The target was a response regulator from Robinsoniella: MNIMVVDSNQQHLDDLVAKIQLVFTNDTVVSFTDPLLAVKYAHNSRVDQLFTEVLMRRIDGFMLVSRVRKCNPQANVIFVTENDRYIREATAICADGYLIKPISIKKLEGCMEWQPYTY

The starting binder was a nanobody (VHH): DVQLVESGGGLVQPGGSLRLSCVASGFTLDGFLMGWVRQAPGKGLEWVSEIWGGEKRGYADSVKGRFAISRDNAKNTLYLQMNRLKPEDTAVYYCARGELIDDEVAYAGQGTQVTVSS

A model of the two together, with the target as the first chain:
Amino acid sequence: MNIMVVDSNQQHLDDLVAKIQLVFTNDTVVSFTDPLLAVKYAHNSRVDQLFTEVLMRRIDGFMLVSRVRKCNPQANVIFVTENDRYIREATAICADGYLIKPISIKKLEGCMEWQPYTY
Amino acid sequence: DVQLVESGGGLVQPGGSLRLSCVASGFTLDGFLMGWVRQAPGKGLEWVSEIWGGEKRGYADSVKGRFAISRDNAKNTLYLQMNRLKPEDTAVYYCARGELIDDEVAYAGQGTQVTVSS
Repeated sequence: MNIMVVDSNQQHLDDLVAKIQLVFTNDTVVSFTDPLLAVKYAHNSRVDQLFTEVLMRRIDGFMLVSRVRKCNPQANVIFVTENDRYIREATAICADGYLIKPISIKKLEGCMEWQPYTY
Repeated sequence: DVQLVESGGGLVQPGGSLRLSCVASGFTLDGFLMGWVRQAPGKGLEWVSEIWGGEKRGYADSVKGRFAISRDNAKNTLYLQMNRLKPEDTAVYYCARGELIDDEVAYAGQGTQVTVSS
């Protein structure tokens, strides 16, 4: 599975990536602090799973999802953010999850429903 | 649903002033990168101004010192005060969420026409 993680806060990004790698041991993980670089990557590479912050400079997480889905319409989308203020917009775009920081491995495992694409 | 509705455009003489308004619904505009872009007749979209983090503001060189971006979070409304208007400011002005990238914004309203003519 190809996993992309985007958060303009480097420390939060590093923490989430480390936890994702503990849960998804056989998956490819790429990460970006710049959401425009993430968009560029998604145009040239498959993205199966996206974890993104909501509030970022340049473009926000909702704009990132919209652009990633243009080339990856099947991508599973999980927001990882500071509070619940954006849950209604996330629901409106059919996000697959919404996690509130700080993230534990247990939260990450629970939100993913570990086997949605394994038959 | 995310909506942005611009108003306040019109016909004005050179040197005049207008105040554009943009009412947001479906989200709280506080926290997001908000801005104004414009499209002159026969031209592409041009970035005009942005506001980020409540206090950080940016302007295109062509409007610095004449335009002022602001917001009222209680009314969920973004503003653009335009002073000392010039004929080259004639355009449709769009309220936008996010940065203008590759002649595109993810969220923009229908726009409001500003015409500067004697």

Residues are numbered sequentially along each chain, not by an antibody scheme. All structures and effects on binding were computed, not measured.

The site centered on a target loop, V54 to D60, and neighboring helices. Binder F32 lay in a largely hydrophobic patch, binder E50 and E99 paired with target R57 and R58, and binder R97 bridged target D60 and E89.

## Mutant 1

D30I, E99A, A106P and Y107F changed residues that respectively grazed target R85, gripped R58, rested on M63, and brushed F62 and E89. Their predicted effect was to reduce binding. No reliable pose emerged; losing the E99 salt bridge was one plausible cause.

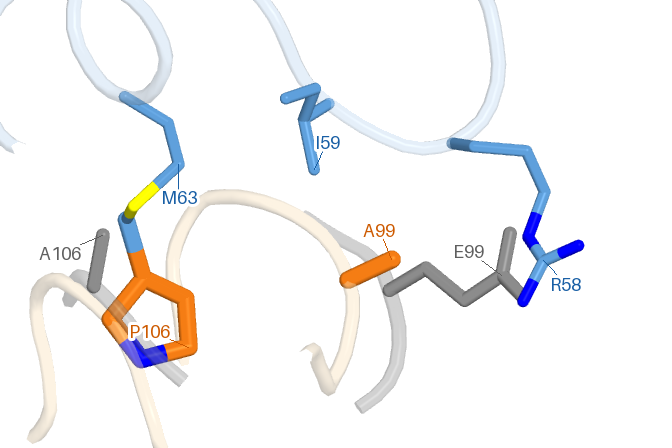
E99A and A106P near target R58 and M63, with old side chains gray, new ones orange and target residues blue. In every panel, a dashed line is a polar contact in that particular model; the text goes by what most predictions agree on, which may be fewer bonds.

## Mutant 2

G31D and W52Y altered a glycine grazing target L55 and a tryptophan covering target L55, M56 and R57. In the model, the pair appeared to compromise binding. The binder could not be placed confidently, and neither substitution could be singled out.

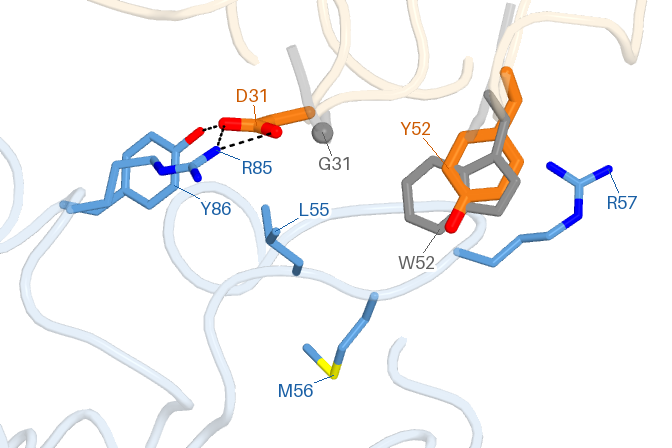
G31D and W52Y near target L55, M56 and R57.

## Mutant 3

F32Y, L33Q, W52Q and G98R came together. F32 had contacted target V54, L55, D60, F62 and Y86, while the others lay along target L55 to R58. The modeled complex was destabilized, its geometry uncertain. Added polarity may have suited these packing positions poorly.

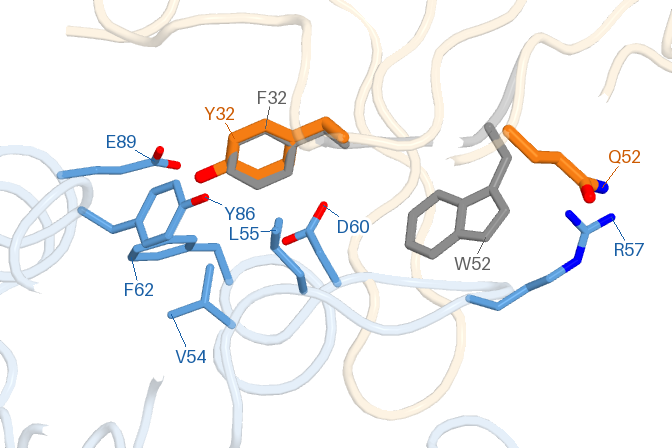
F32Y and W52Q overlaid on the earlier pose, near target L55, R57 and F62.

## Mutant 4

T28P replaced a threonine that only skimmed target R85. It seemed to leave predicted affinity higher, and this mutant became the current lead. Proline settled against target R85 and Y86, suggesting that its ring supplied useful packing and perhaps stiffened the binder loop.

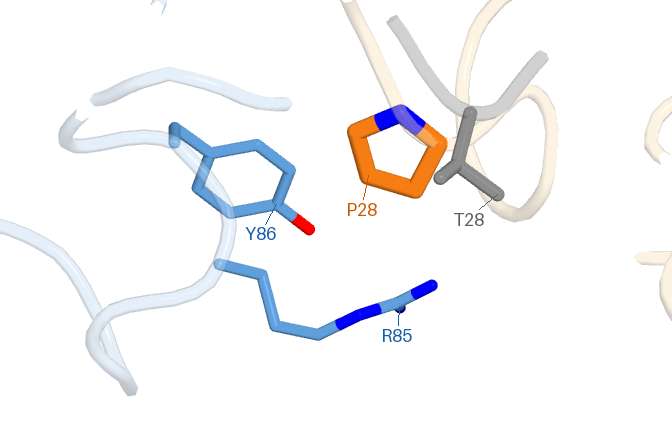
T28P beside target R85 and Y86.

## Mutant 5

Among L29F, L33N, G54E and D103G, only L33N altered a steady contact, with target R58. The mutant was expected to bind more weakly than the current lead. N33 hydrogen-bonded to the target M56 backbone but gave up the packing, possibly a poor trade despite gains elsewhere.

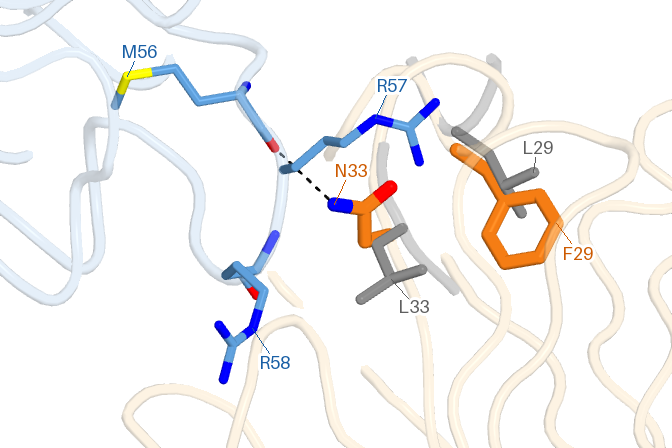
L33N and L29F with target M56, R57 and R58.

## Mutant 6

F27E, L33V, I101F and A106I changed residues that respectively brushed target E89 and lay against target R58, L36 and M63. The computed effect was to reduce binding greatly. No dependable pose remained, perhaps because several hydrophobic contacts were reshaped at once.

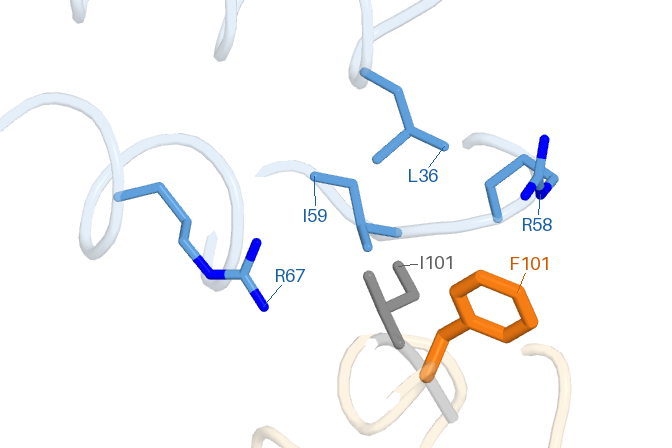
I101F overlaid on the earlier pose, near target L36, I59 and R67.

## Mutant 7

F27K, F32N, W52F and A106I affected residues facing, in turn, target E89, the hydrophobic patch, M56 and R57, and M63. They appeared to compromise predicted binding severely, leaving the pose unresolved. One likely contributor was N32, too small and polar to replace a phenyl ring.

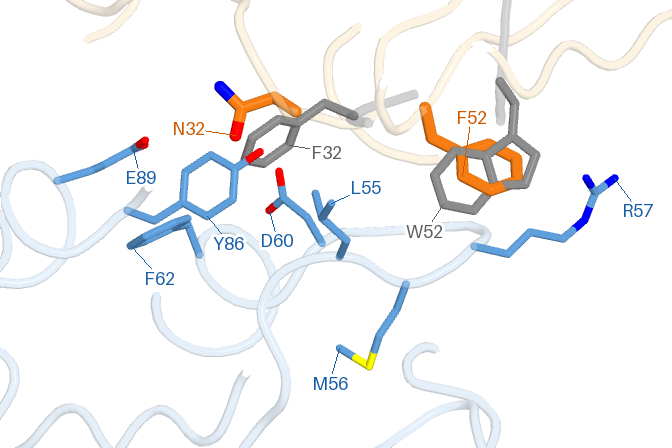
F32N and W52F near target L55, R57 and F62.

## Mutant 8

D30M and Y107K replaced an aspartate now paired with target R85 and a tyrosine skimming target F62, M63 and E89. When modeled, the complex was strongly destabilized and lacked a trustworthy pose. Removing an acid and adding a base may have been costly beside this arginine-rich site.

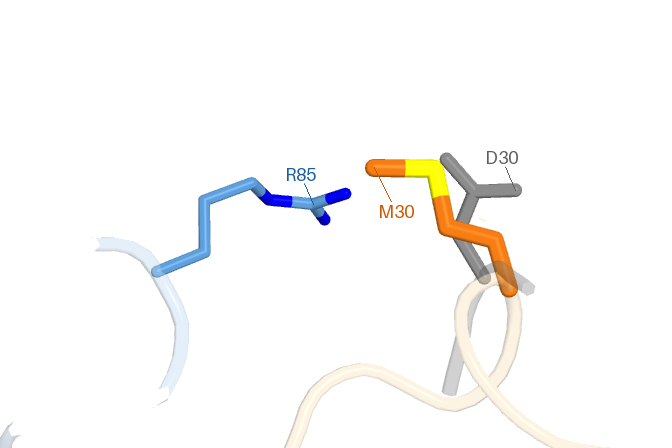
D30M overlaid on the earlier pose, beside target R85.

## Mutant 9

G31N, F32W, E99V and Y107G altered the grip on the target's hydrophobic patch and R58, plus lighter contacts nearby. They seemed to leave computed affinity much lower. Without a credible pose, crowding by W32 and loss of the E99 charge remained conjectures.

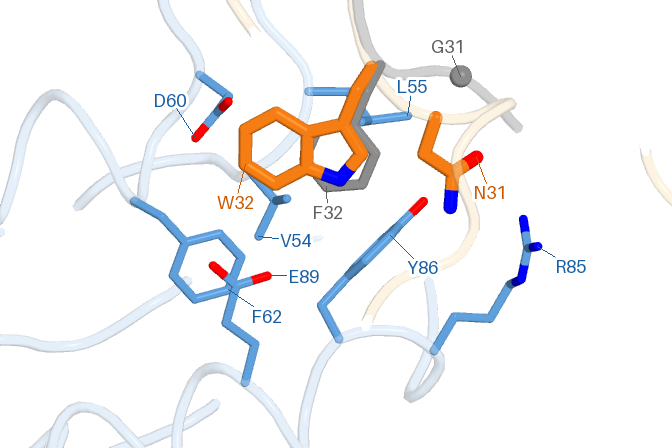
F32W and G31N overlaid on the earlier pose, near target L55, F62 and Y86.

## Mutant 10

L33T, W52Y, K56E and A106L were combined. L33 had touched target R58, W52 target M56 and R57, and A106 target M63; K56 had no steady partner. The mutant was expected to bind more tightly and became the current lead.

T33 and Y52 hydrogen-bonded to the backbones of target R58 and R57, respectively, E56 formed a salt bridge with target R57, and L106 stayed on target M63. Adding polar bonds while retaining packing probably helped, although no substitution was isolated.

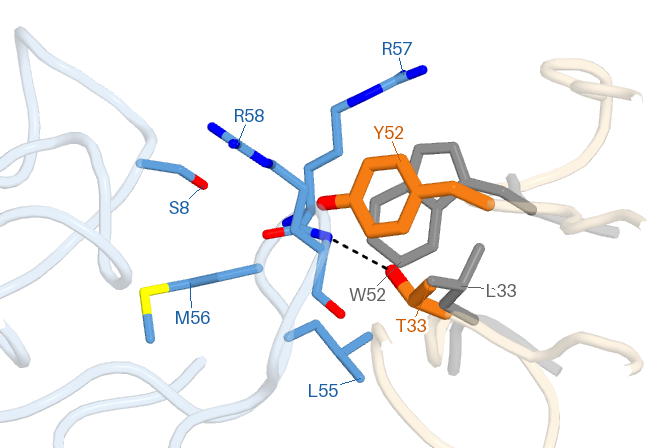
W52Y and L33T against target M56, R57 and R58.

## Mutant 11

P28T, L29F, T33Q and L106A changed the contacts with target R85, Y86, R58 and M63, along with the noncontacting L29. Their predicted effect was to reduce binding sharply. T28 gained hydrogen bonding to target E89, but binder R97 lost its salt bridge there, and Y52 lost its backbone bond. Those losses and the smaller A106 may have contributed.

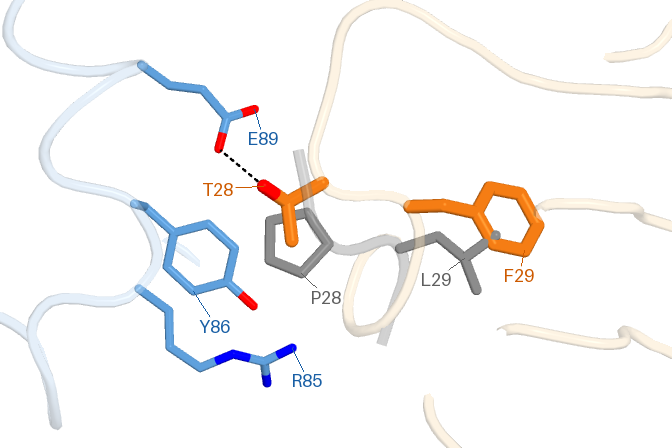
P28T and L29F with target R85, Y86 and E89.

## Mutant 12

G98W enlarged a glycine that scarcely reached target R58 and M63. It appeared to compromise modeled binding badly. No reliable pose was found, suggesting that tryptophan lacked room or distorted the loop carrying binder R97 and E99.

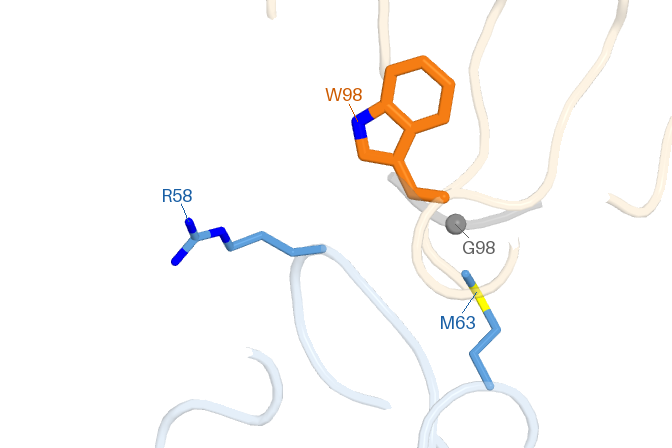
G98W overlaid on the earlier pose, near target R58 and M63.

## Mutant 13

Y107F removed the hydroxyl from a tyrosine that rested on target M63 and hydrogen-bonded to target E89. The modeled complex was destabilized. F107 kept no steady contact, so the hydroxyl may have helped seat the ring.

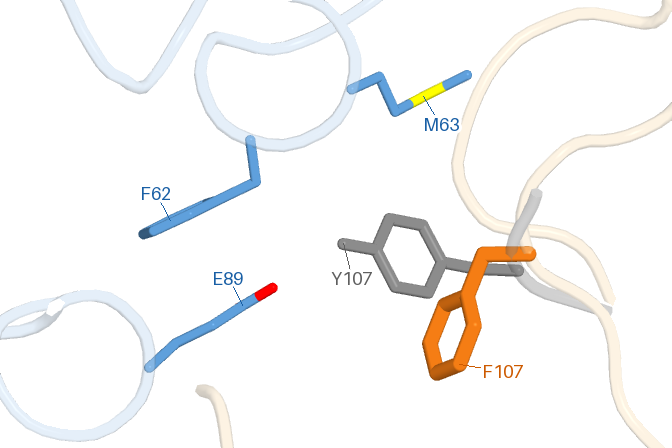
Y107F near target F62, M63 and E89.

## Mutant 14

D30F, E99K, I101L and L106V changed the acids paired with target R85 and R58, and side chains touching target L36, I59, R67 and M63. Predicted affinity seemed far lower, and the pose was uncertain. Lost salt bridges and repulsion between binder K99 and target R58 were plausible causes.

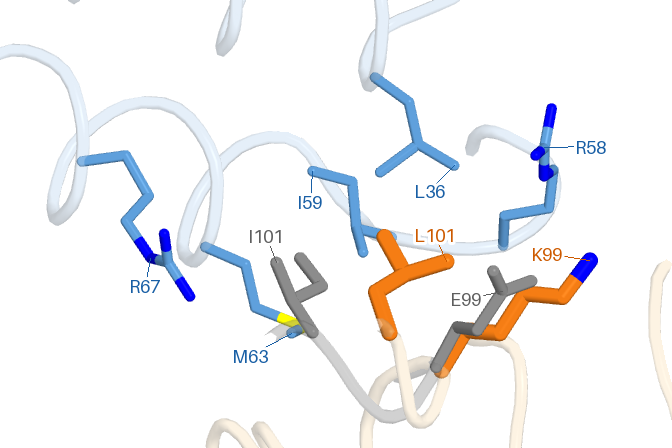
I101L and E99K overlaid on the earlier pose, near target L36, R58 and I59.

## Mutant 15

G31E put an acid where glycine had brushed target L55. The mutant was expected to bind more weakly than the current lead. E31 engaged target L55, R85 and Y86, but binder P28 and D30 both lost their hold on target R85. The new salt bridge apparently displaced a better arrangement.

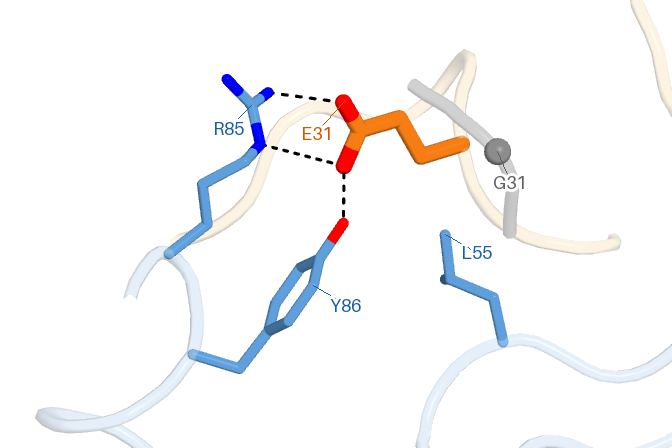
G31E beside target L55, R85 and Y86.

## Mutant 16

D30E and V105L lengthened the acid paired with target R85 and a valine without steady target contact. Their computed effect was to improve binding, and both entered the current lead. E30 kept the salt bridge, L105 found no partner, and Y107 lost its hydrogen bond to target E89, so the contacts did not explain the gain.

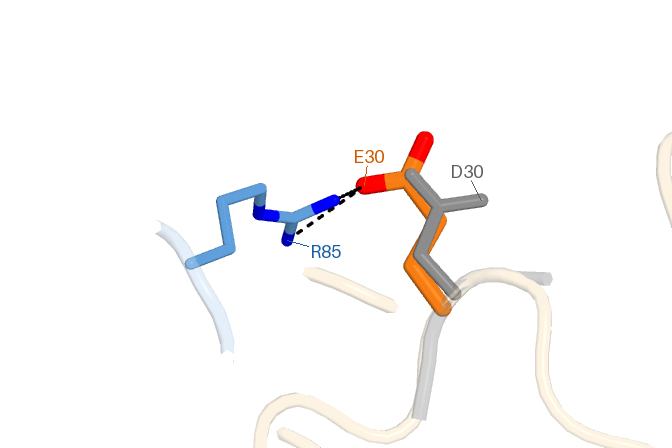
D30E beside target R85.

## Mutant 17

G31S, T33Y, Y52F and D102E altered light contacts with target L55 and R67, and the hydrogen bonds to the backbone of target R57 and R58. They appeared to compromise predicted binding. Y33 and F52 still packed but lost those bonds, which probably outweighed a new one from S31 to target R85.

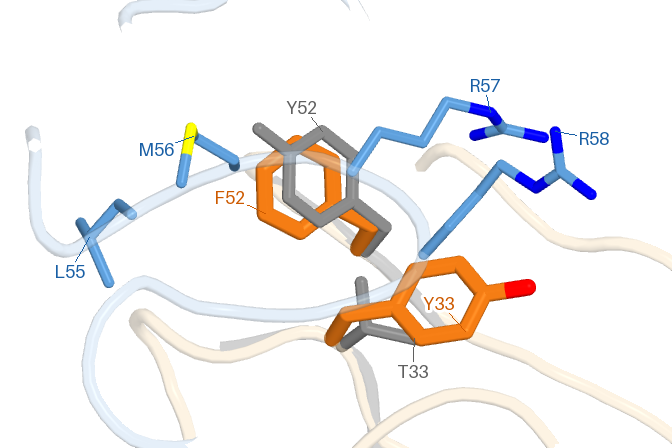
Y52F and T33Y against target M56, R57 and R58.

## Mutant 18

Of the binder substitutions L29F, E30D, E55G and G58N, only E30D involved a steady contact, with target R85. When modeled, the complex was stabilized, and this mutant became the current lead. D30 kept the salt bridge, while the other three remained unengaged. The benefit may have been indirect: binder E104 paired with target K70, and Y107 regained its bond to target E89, although Y52 lost its backbone bond.

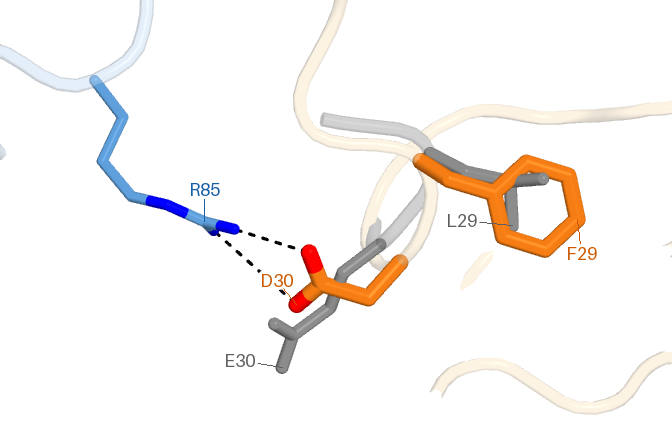
E30D and L29F with target R85.

## Mutant 19

T33Q and L106A replaced residues lying against target R58 and M63. They seemed to leave predicted affinity much lower. Both kept their contacts, though binder Y52 no longer rested on target R58. Alanine presumably covered less of the methionine, but the contacts hardly explained so large a drop.

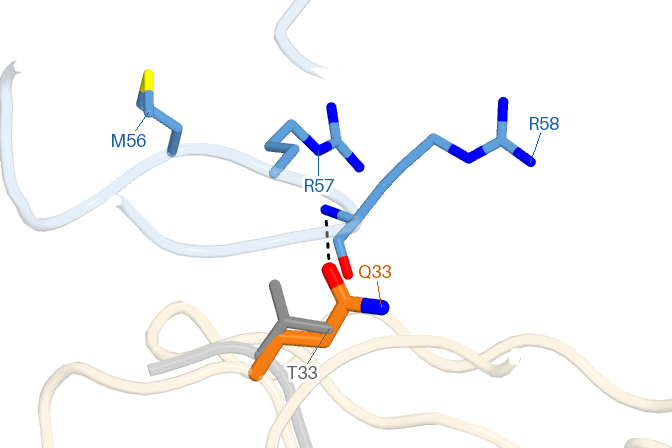
T33Q near target M56, R57 and R58.

## The resulting design

Mutant 18 was the best overall, with predicted binding far better than at the start. It carried T28P, L29F, L33T, W52Y, E55G, K56E, G58N, V105L and A106L.

Its sequence was: DVQLVESGGGLVQPGGSLRLSCVASGFPFDGFTMGWVRQAPGKGLEWVSEIYGGGERNYADSVKGRFAISRDNAKNTLYLQMNRLKPEDTAVYYCARGELIDDELLYAGQGTQVTVSS

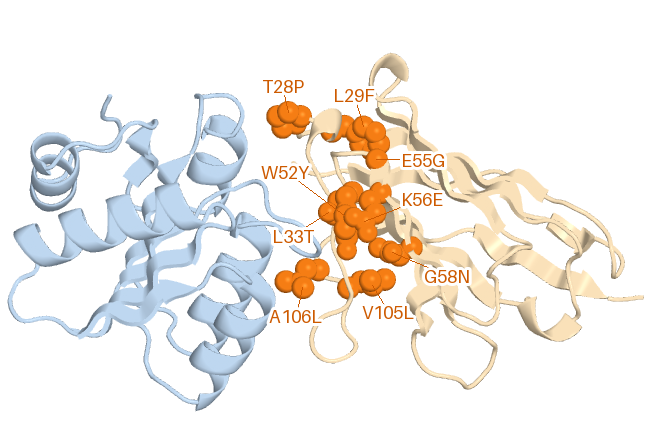
The final complex, with the target pale blue, the binder pale orange and changed side chains as orange spheres.

The predictions favored a binder that met the target's charges: D30, E56, E99 and E104 opposite target R85, R57, R58 and R67/K70, and R97 opposite target D60 and E89. Packing came from P28 on target R85 and Y86, F32 in the hydrophobic patch, and aliphatic I101 and L106 around target M63. Small, polar T33 and aromatic Y52 suited the target loop, and position 107 preferred tyrosine to phenylalanine.

Single substitutions argued against bulk at binder position 98 and a competing acid at 31. Less directly, combined mutants argued against replacing F32, removing the acids at 30 and 99, or pairing glutamine at 33 with alanine at 106.